Student: The site on this ComN-like post-transcriptional regulator from Bacillales mixes aliphatic and aromatic side chains with charged ones, many of them acidic. How does a minibinder cover the greasy parts while accommodating the charges beside them?

The target sequence is: MIVLSYVKQPTQIDIIDKLKHVLSGSLSREEFSIWAYRWVENFDNRNQLSSIENEVHSNLIFLLAIDLEIEPTVYFHGDEEIAEWIGEVKKGKPLS

The starting binder is: SKEERIAELKSEVDSKYKYRAGLRVQLDEATSGEEEEDLREDIAYFASNIIAIFREIAALEAQ

In silico complex, binder last:
Amino acid sequence: MIVLSYVKQPTQIDIIDKLKHVLSGSLSREEFSIWAYRWVENFDNRNQLSSIENEVHSNLIFLLAIDLEIEPTVYFHGDEEIAEWIGEVKKGKPLS
Amino acid sequence: SKEERIAELKSEVDSKYKYRAGLRVQLDEATSGEEEEDLREDIAYFASNIIAIFREIAALEAQ
């Protein structure tokens, strides 16, 4: 079991960085989704979240869609959409 | 209303994203081929449901 108390919780900057790694191919969409899910679960188990934490939480939930496949090996969301998501997170706009 | 239906569908999609992602974690931890096949089947089922909801949202937004 991974002890998350020593792992710094993600920021919007961390989300952007990992999305860039997905675009470059150094991080798979599936690896991103697993990482995002673990933090979504962590945030879901808290009694309260700060405003910033709520924004990160909401973005992570949306980004669980990153590895959604229409058919085996065919992703529903293309790389151009991932680039748009990076832009929206940089602007502080919620993903939806 | 249309706006209320869209909000309802978006909330449903969020819940399905979480459930499908949870199945993905279970798949990575699976220790038998039978368990793995069952999980892949469930993941595909939820993926098709999510896509159908996206299409419904798009249709409502186009009205």
């Amino acid at each position: 079991m991974i002890v998350l108390s020593y792992v710094k919780q993600p920021t919007q900057i961390d989300i952007i960085d990992k999305l860039k790694h997905v675009l470059s191919g150094s991080l798979s969409r599936e690896e991103f989704s697993i990482w995002a899910y673990r933090w979504v679960e962590n945030f879901d188990n808290r009694n309260q979240l700060s405003s910033i934490e709520n924004e990160v939480h909401s973005n992570l939930i949306f980004l669980l869609a990153i590895d959604l496949e229409i058919e085996p090996t065919v992703y529903f969301h293309g790389d151009e959409e991932i680039a748009e998501w990076i832009g929206e997170v940089k602007k502080g706009k919620p993903l939806s | 209303s249309k706006e209320e239906r869209i909000a309802e569908l978006k909330s449903e999609v969020d819940s399905k994203y979480k459930y499908r992602a949870g199945l993905r974690v279970q798949l990575d931890e699976a220790t038998s081929g039978e368990e793995e096949e069952d999980l892949r089947e469930d993941i595909a089922y939820f993926a098709s449901n999510i896509i159908a909801i996206f299409r419904e949202i798009a249709a409502l937004e186009a009205q």

Tutor: We can compare variants one substitution at a time, each against the running best. All the structures and binding effects here are computed, with nothing measured in a laboratory.

Student: What does V13R do in the binder's first helix?

Tutor: V13R is predicted to bind far more tightly. Val13 has no steady contact with the target, whereas Arg13 lies against the target's Phe62. The likely advantage is reach, since arginine has a long aliphatic stem and a flat charged tip, both of which suit an aromatic ring. This variant becomes the running best.

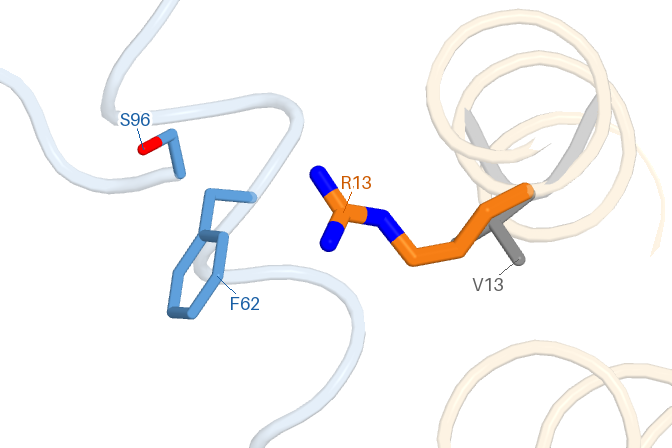
V13R is shown near target Phe62 and Ser96, with the old side chain gray, the new one orange and target residues blue. Throughout, dashed lines are the polar contacts of just the one model drawn; the discussion ignores those that don't recur across predictions.

Student: What about R20W, further along that helix?

Tutor: With R20W, the modelled interaction gets much weaker. Arg20 forms a salt bridge with the target's Asp67, hydrogen-bonds to its backbone and touches neighboring Leu68. Trp20 still meets both residues but makes neither polar bond. Elsewhere, binder Arg24 gains a hydrogen bond to target Ser33, while binder Glu29 loses its salt bridge to target Arg38. The bulky indole may fit poorly here, and Arg20 stays.

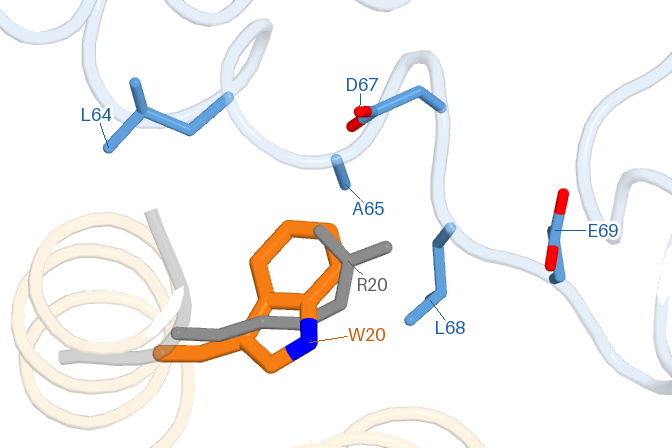
R20W is shown with target Leu64, Ala65, Asp67, Leu68 and Glu69.

Student: And R20E at the same position?

Tutor: R20E is predicted to weaken binding. Glu20 gives up all of arginine's contacts with target Asp67 and only grazes Leu68. A carboxylate is probably an unwelcome neighbor for this acidic loop, and it offers little to a leucine. The running best is unchanged.

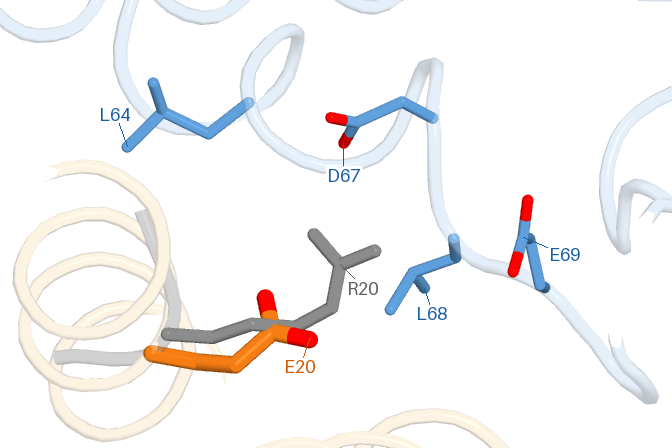
R20E appears beside target Leu64, Asp67, Leu68 and Glu69.

Student: How does A21F fare, one position along?

Tutor: A21F is predicted to destabilize the complex considerably. Ala21 nestles against the target's Tyr37 and Leu64, while Phe21 leaves Leu64 and meets Ser33, Ile34 and Tyr37. Despite some new contacts elsewhere, binder Arg20 loses its backbone hydrogen bond and packing with target Asp67, and binder Val25 loses target Tyr37. That suggests the ring cannot fit without disturbing its neighbors, so alanine stays.

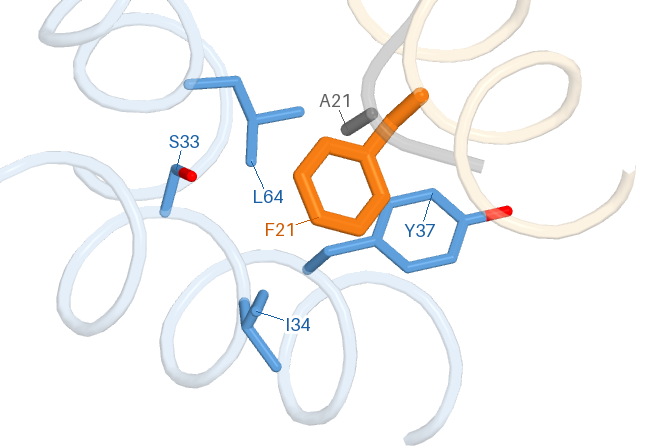
A21F is drawn with target Ser33, Ile34, Tyr37 and Leu64.

Student: What happens with R20H?

Tutor: R20H is predicted to improve binding, and it joins V13R in the running best. His20 keeps the contact with target Leu68 but drops arginine's salt bridge, hydrogen bond and packing with Asp67. Binder Arg24 gains target Ile34, while binder Ile51 loses Leu68. These contacts do not readily explain the gain. Perhaps a compact, mostly neutral ring suits this spot better than long arginine, bulky tryptophan or negative glutamate.

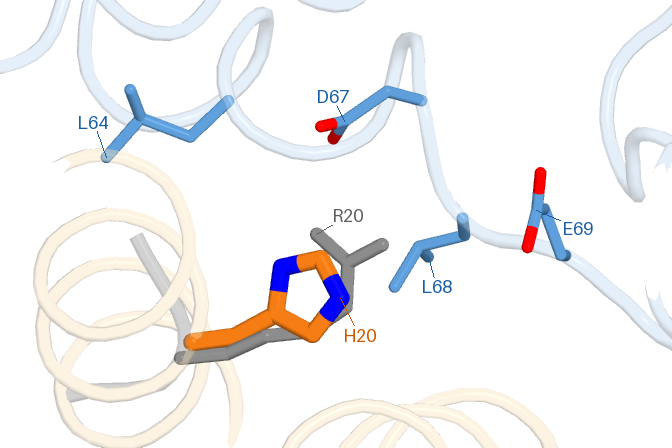
R20H is shown alongside target Leu64, Asp67, Leu68 and Glu69.

Student: How does A21L compare with that design?

Tutor: The A21L variant is predicted to bind more weakly and is set aside. Leu21 retains alanine's contacts with target Tyr37 and Leu64 and adds Ser33. Binder Lys10 and Tyr17 gain hydrogen bonds to target Ser96 and Asp67, respectively. However, Tyr17 slips off target Ile61 and Phe62, and binder Lys18 also leaves Ile61. As with phenylalanine, extra bulk here seems to cost packing elsewhere along the helix.

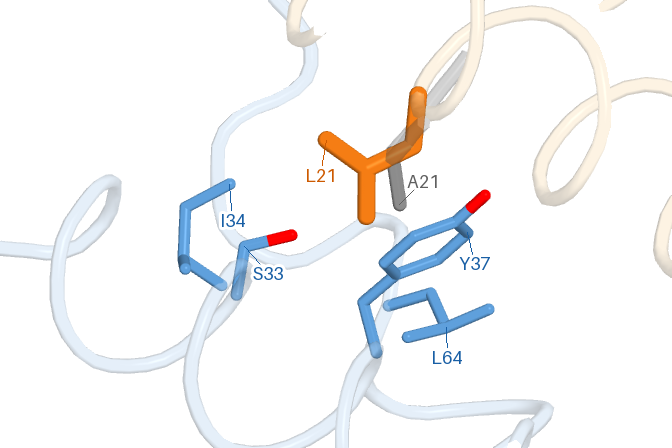
A21L appears among target Ser33, Ile34, Tyr37 and Leu64.

Student: What is the effect of K18E, also in the first helix?

Tutor: K18E is predicted to impair binding. Lys18 rests against the target's Val40 and Ile61 and forms a salt bridge with Asp44. Glu18 touches Val40 and Leu64, but brings its negative charge close to Asp44. Trading attraction for repulsion is the likely cause, and lysine is retained.

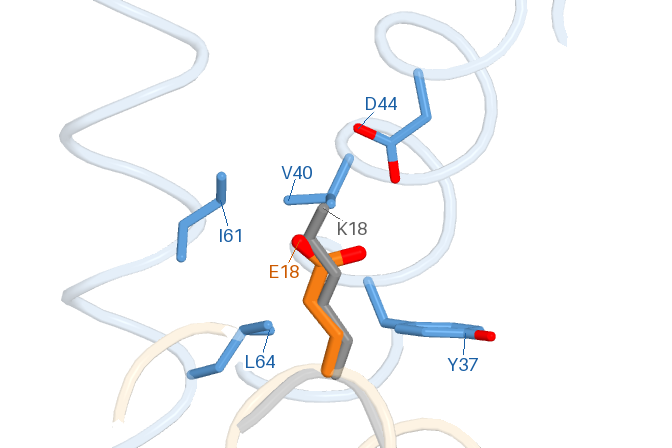
K18E is drawn with target Tyr37, Val40, Asp44, Ile61 and Leu64.

Student: What about I51M, in the second helix?

Tutor: The modelled interaction gets weaker with I51M. Ile51 sits against Ile70 and Phe76 in a target loop, and Met51 keeps both while also reaching Glu69. The contacts alone do not account for the loss, though flexible methionine may be costlier to hold in place than branched isoleucine. Ile51 stays.

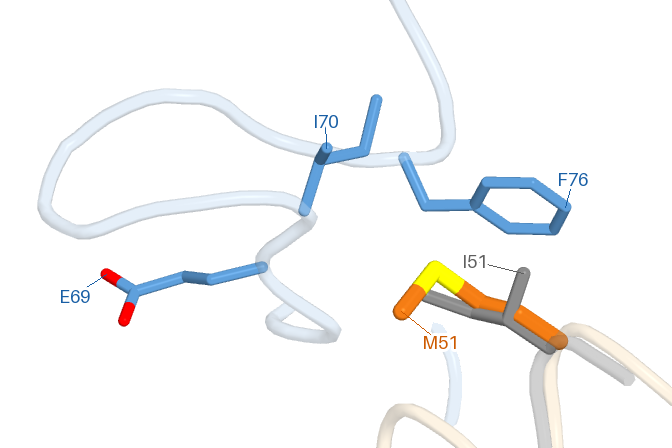
I51M is shown beside target Glu69, Ile70 and Phe76.

Student: Back in the first helix, what does Y17L do?

Tutor: Y17L is predicted to strengthen binding. Tyr17 contacts the target's Ile61, Phe62, Leu64 and Ala65, whereas Leu17 covers Leu64, Ala65 and Leu68. Binder Ile51 also regains Leu68, and binder Lys10 touches and hydrogen-bonds to target Ser96. Leucine may match this aliphatic patch more snugly than a broad ring does. The running best now carries V13R, R20H and Y17L.

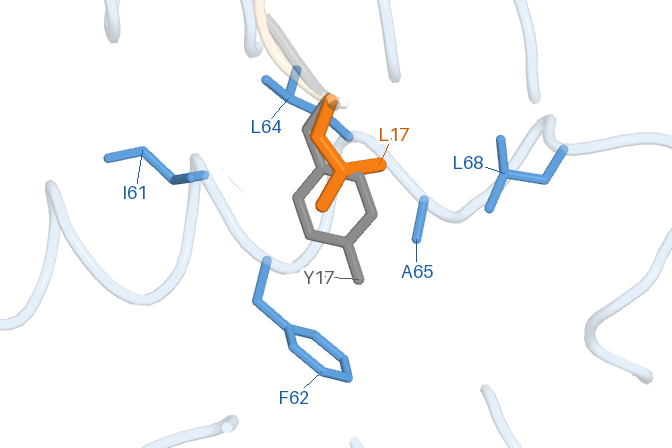
Y17L appears with target Ile61, Phe62, Leu64, Ala65 and Leu68.

Student: And G22V, in the same helix?

Tutor: G22V leaves predicted binding about the same. Gly22 only brushes the target's Tyr37, and Val22 makes fuller contact, but binder Val25 loses its own contact with that ring. One contact seems simply to replace another, and the substitution is not carried forward.

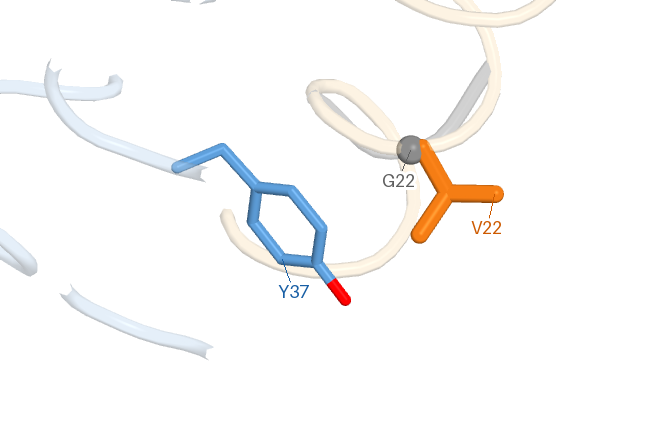
G22V is drawn next to target Tyr37.

Student: What comes of A21G?

Tutor: The modelled interaction is essentially unchanged by A21G. Where alanine meets target Tyr37 and Leu64, glycine just skims Tyr37, and binder Leu17 loses target Leu68. Taken with the leucine and phenylalanine variants, this suggests that position 21 tolerates a little empty space better than extra bulk. The running best keeps alanine.

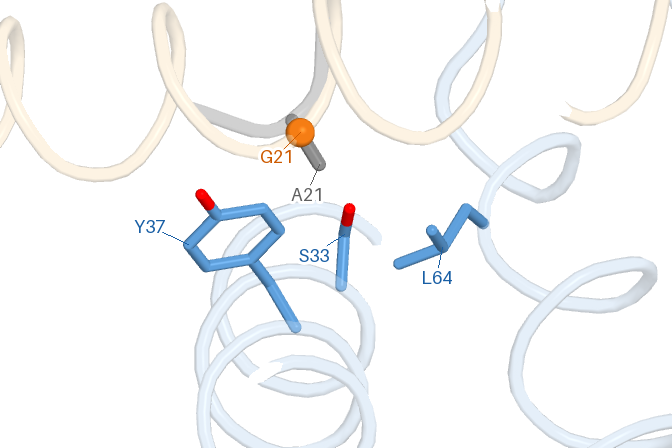
A21G is shown with target Ser33, Tyr37 and Leu64.

Student: How about K10L, earlier in the first helix?

Tutor: K10L is predicted to bind about as tightly as the running best. Lys10 touches and hydrogen-bonds to the target's Ser96, while Leu10 finds no lasting partner, and binder Leu17 loses target Leu68. Ser96 ends the target chain, where a hydrogen bond may be too mobile and exposed to water to count for much. Lys10 remains.

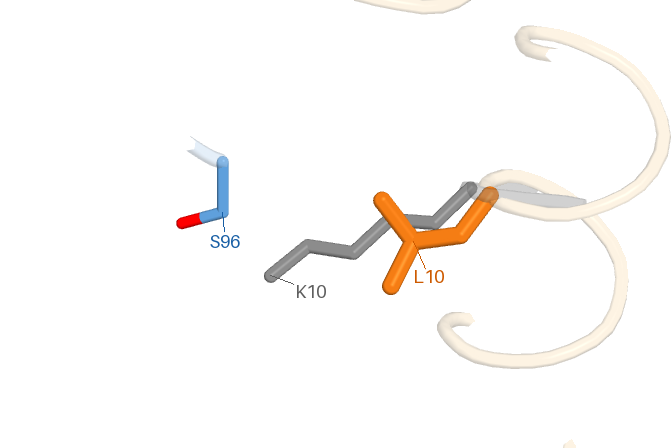
K10L appears with target Ser96.

Student: What does F54Y do in the second helix?

Tutor: F54Y makes little difference to predicted binding. Phe54 contacts the target's Phe62, Ala65, Leu68, Phe76 and His77, and Tyr54 keeps Leu68, Phe76 and His77. Binder Lys10 also loses its hydrogen bond to target Ser96, and binder Ile51 parts from Leu68. The retained aromatic packing may be enough, though the contacts do not show why the losses cost so little. Phe54 stays.

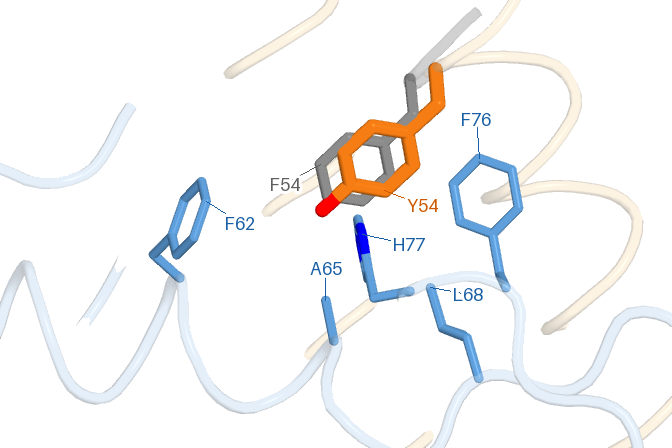
F54Y is drawn among target Phe62, Ala65, Leu68, Phe76 and His77.

Student: How does L17R fare?

Tutor: L17R is predicted to bind far more weakly and is not kept. Leu17 covers target Leu64, Ala65 and Leu68. Arg17 keeps Ala65, touches Phe62 and hydrogen-bonds to its backbone, but abandons both leucines. Binder Arg55 gains target Phe76, while binder Lys10 loses its hydrogen bond to target Ser96. The new contacts probably cannot repay the lost packing and the cost of bringing a charge onto a nonpolar patch.

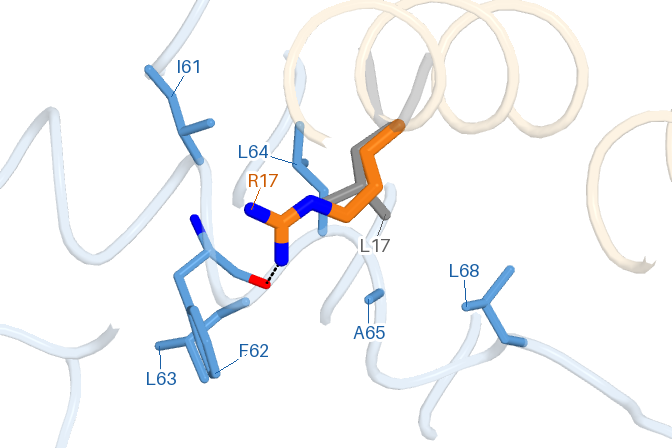
L17R is shown with target Ile61, Phe62, Leu63, Leu64, Ala65 and Leu68.

Student: And L17K?

Tutor: L17K is predicted to destabilize the complex, so leucine stays. Like arginine, Lys17 touches target Phe62 and hydrogen-bonds to its backbone, and binder Lys10 again loses its bond to target Ser96. Of leucine's partners on the target, lysine drops Leu68 but keeps Leu64 and Ala65. Holding on to Leu64 may explain why it suffers less than arginine.

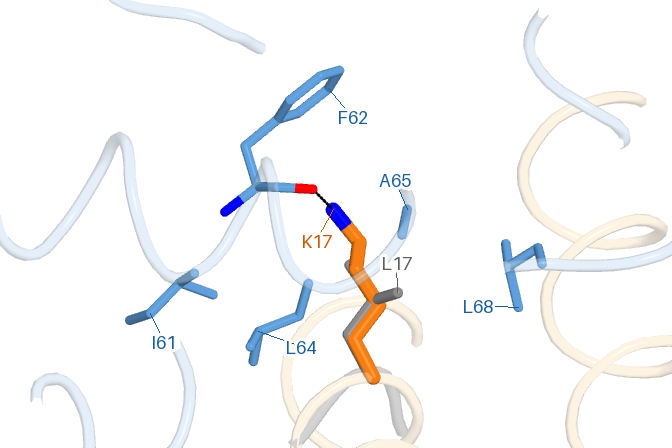
L17K appears beside target Ile61, Phe62, Leu64, Ala65 and Leu68.

Student: What about E29T, toward the end of the first helix?

Tutor: With E29T, the modelled interaction holds about level. Glu29 forms a salt bridge with the target's Arg38, and Thr29 has no consistent target contact. A peripheral ion pair may gain little over leaving both charges in water. The running best keeps Glu29.

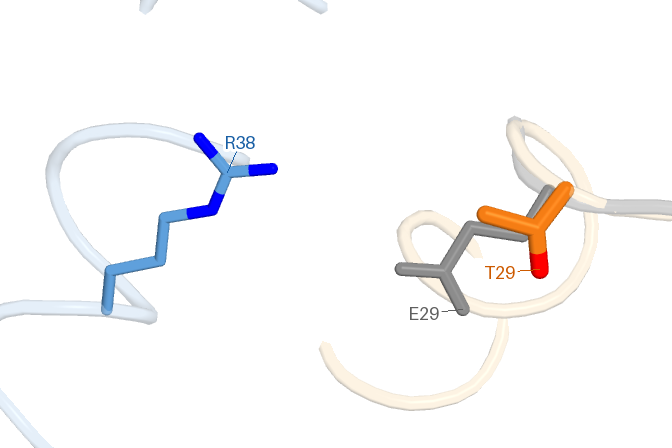
E29T is drawn with target Arg38.

Student: Which design comes out best overall?

Tutor: The one combining V13R, Y17L and R20H. It is predicted to bind far more tightly than the starting design, and its interface is modelled with confidence.

Its sequence is: SKEERIAELKSERDSKLKYHAGLRVQLDEATSGEEEEDLREDIAYFASNIIAIFREIAALEAQ

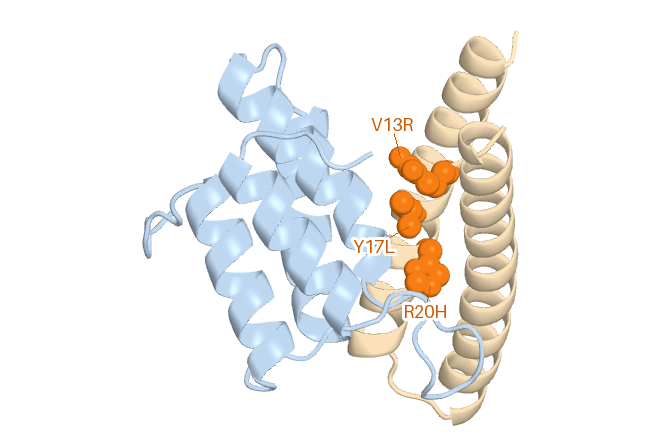
The whole final complex is shown with the target pale blue, the binder pale orange and the side chains that differ from the start as orange spheres.

Student: So what does this target want from a binder?

Tutor: The predictions favor a closely fitted nonpolar center. On the binder's first helix, that means leucine at 17 against target Leu64, Ala65 and Leu68, and a small residue at 21 facing Tyr37. On the second helix, it means isoleucine at 51 against target Leu68, Ile70 and Phe76, with phenylalanine or tyrosine at 54.

Around that center, they favor binder Arg13 reaching target Phe62, Lys18 pairing with target Asp44, and compact His20 beside target Leu68. The polar contacts of binder Lys10 and Glu29 each appear dispensable, and position 22 accepts glycine or valine.

They disfavor a positive charge at binder position 17, a negative one at 18 or 20, tryptophan at 20, bulk at 21 and methionine at 51. In these models, a side chain's fit to its surroundings seems to matter more than whether it adds a hydrogen bond or touches another residue.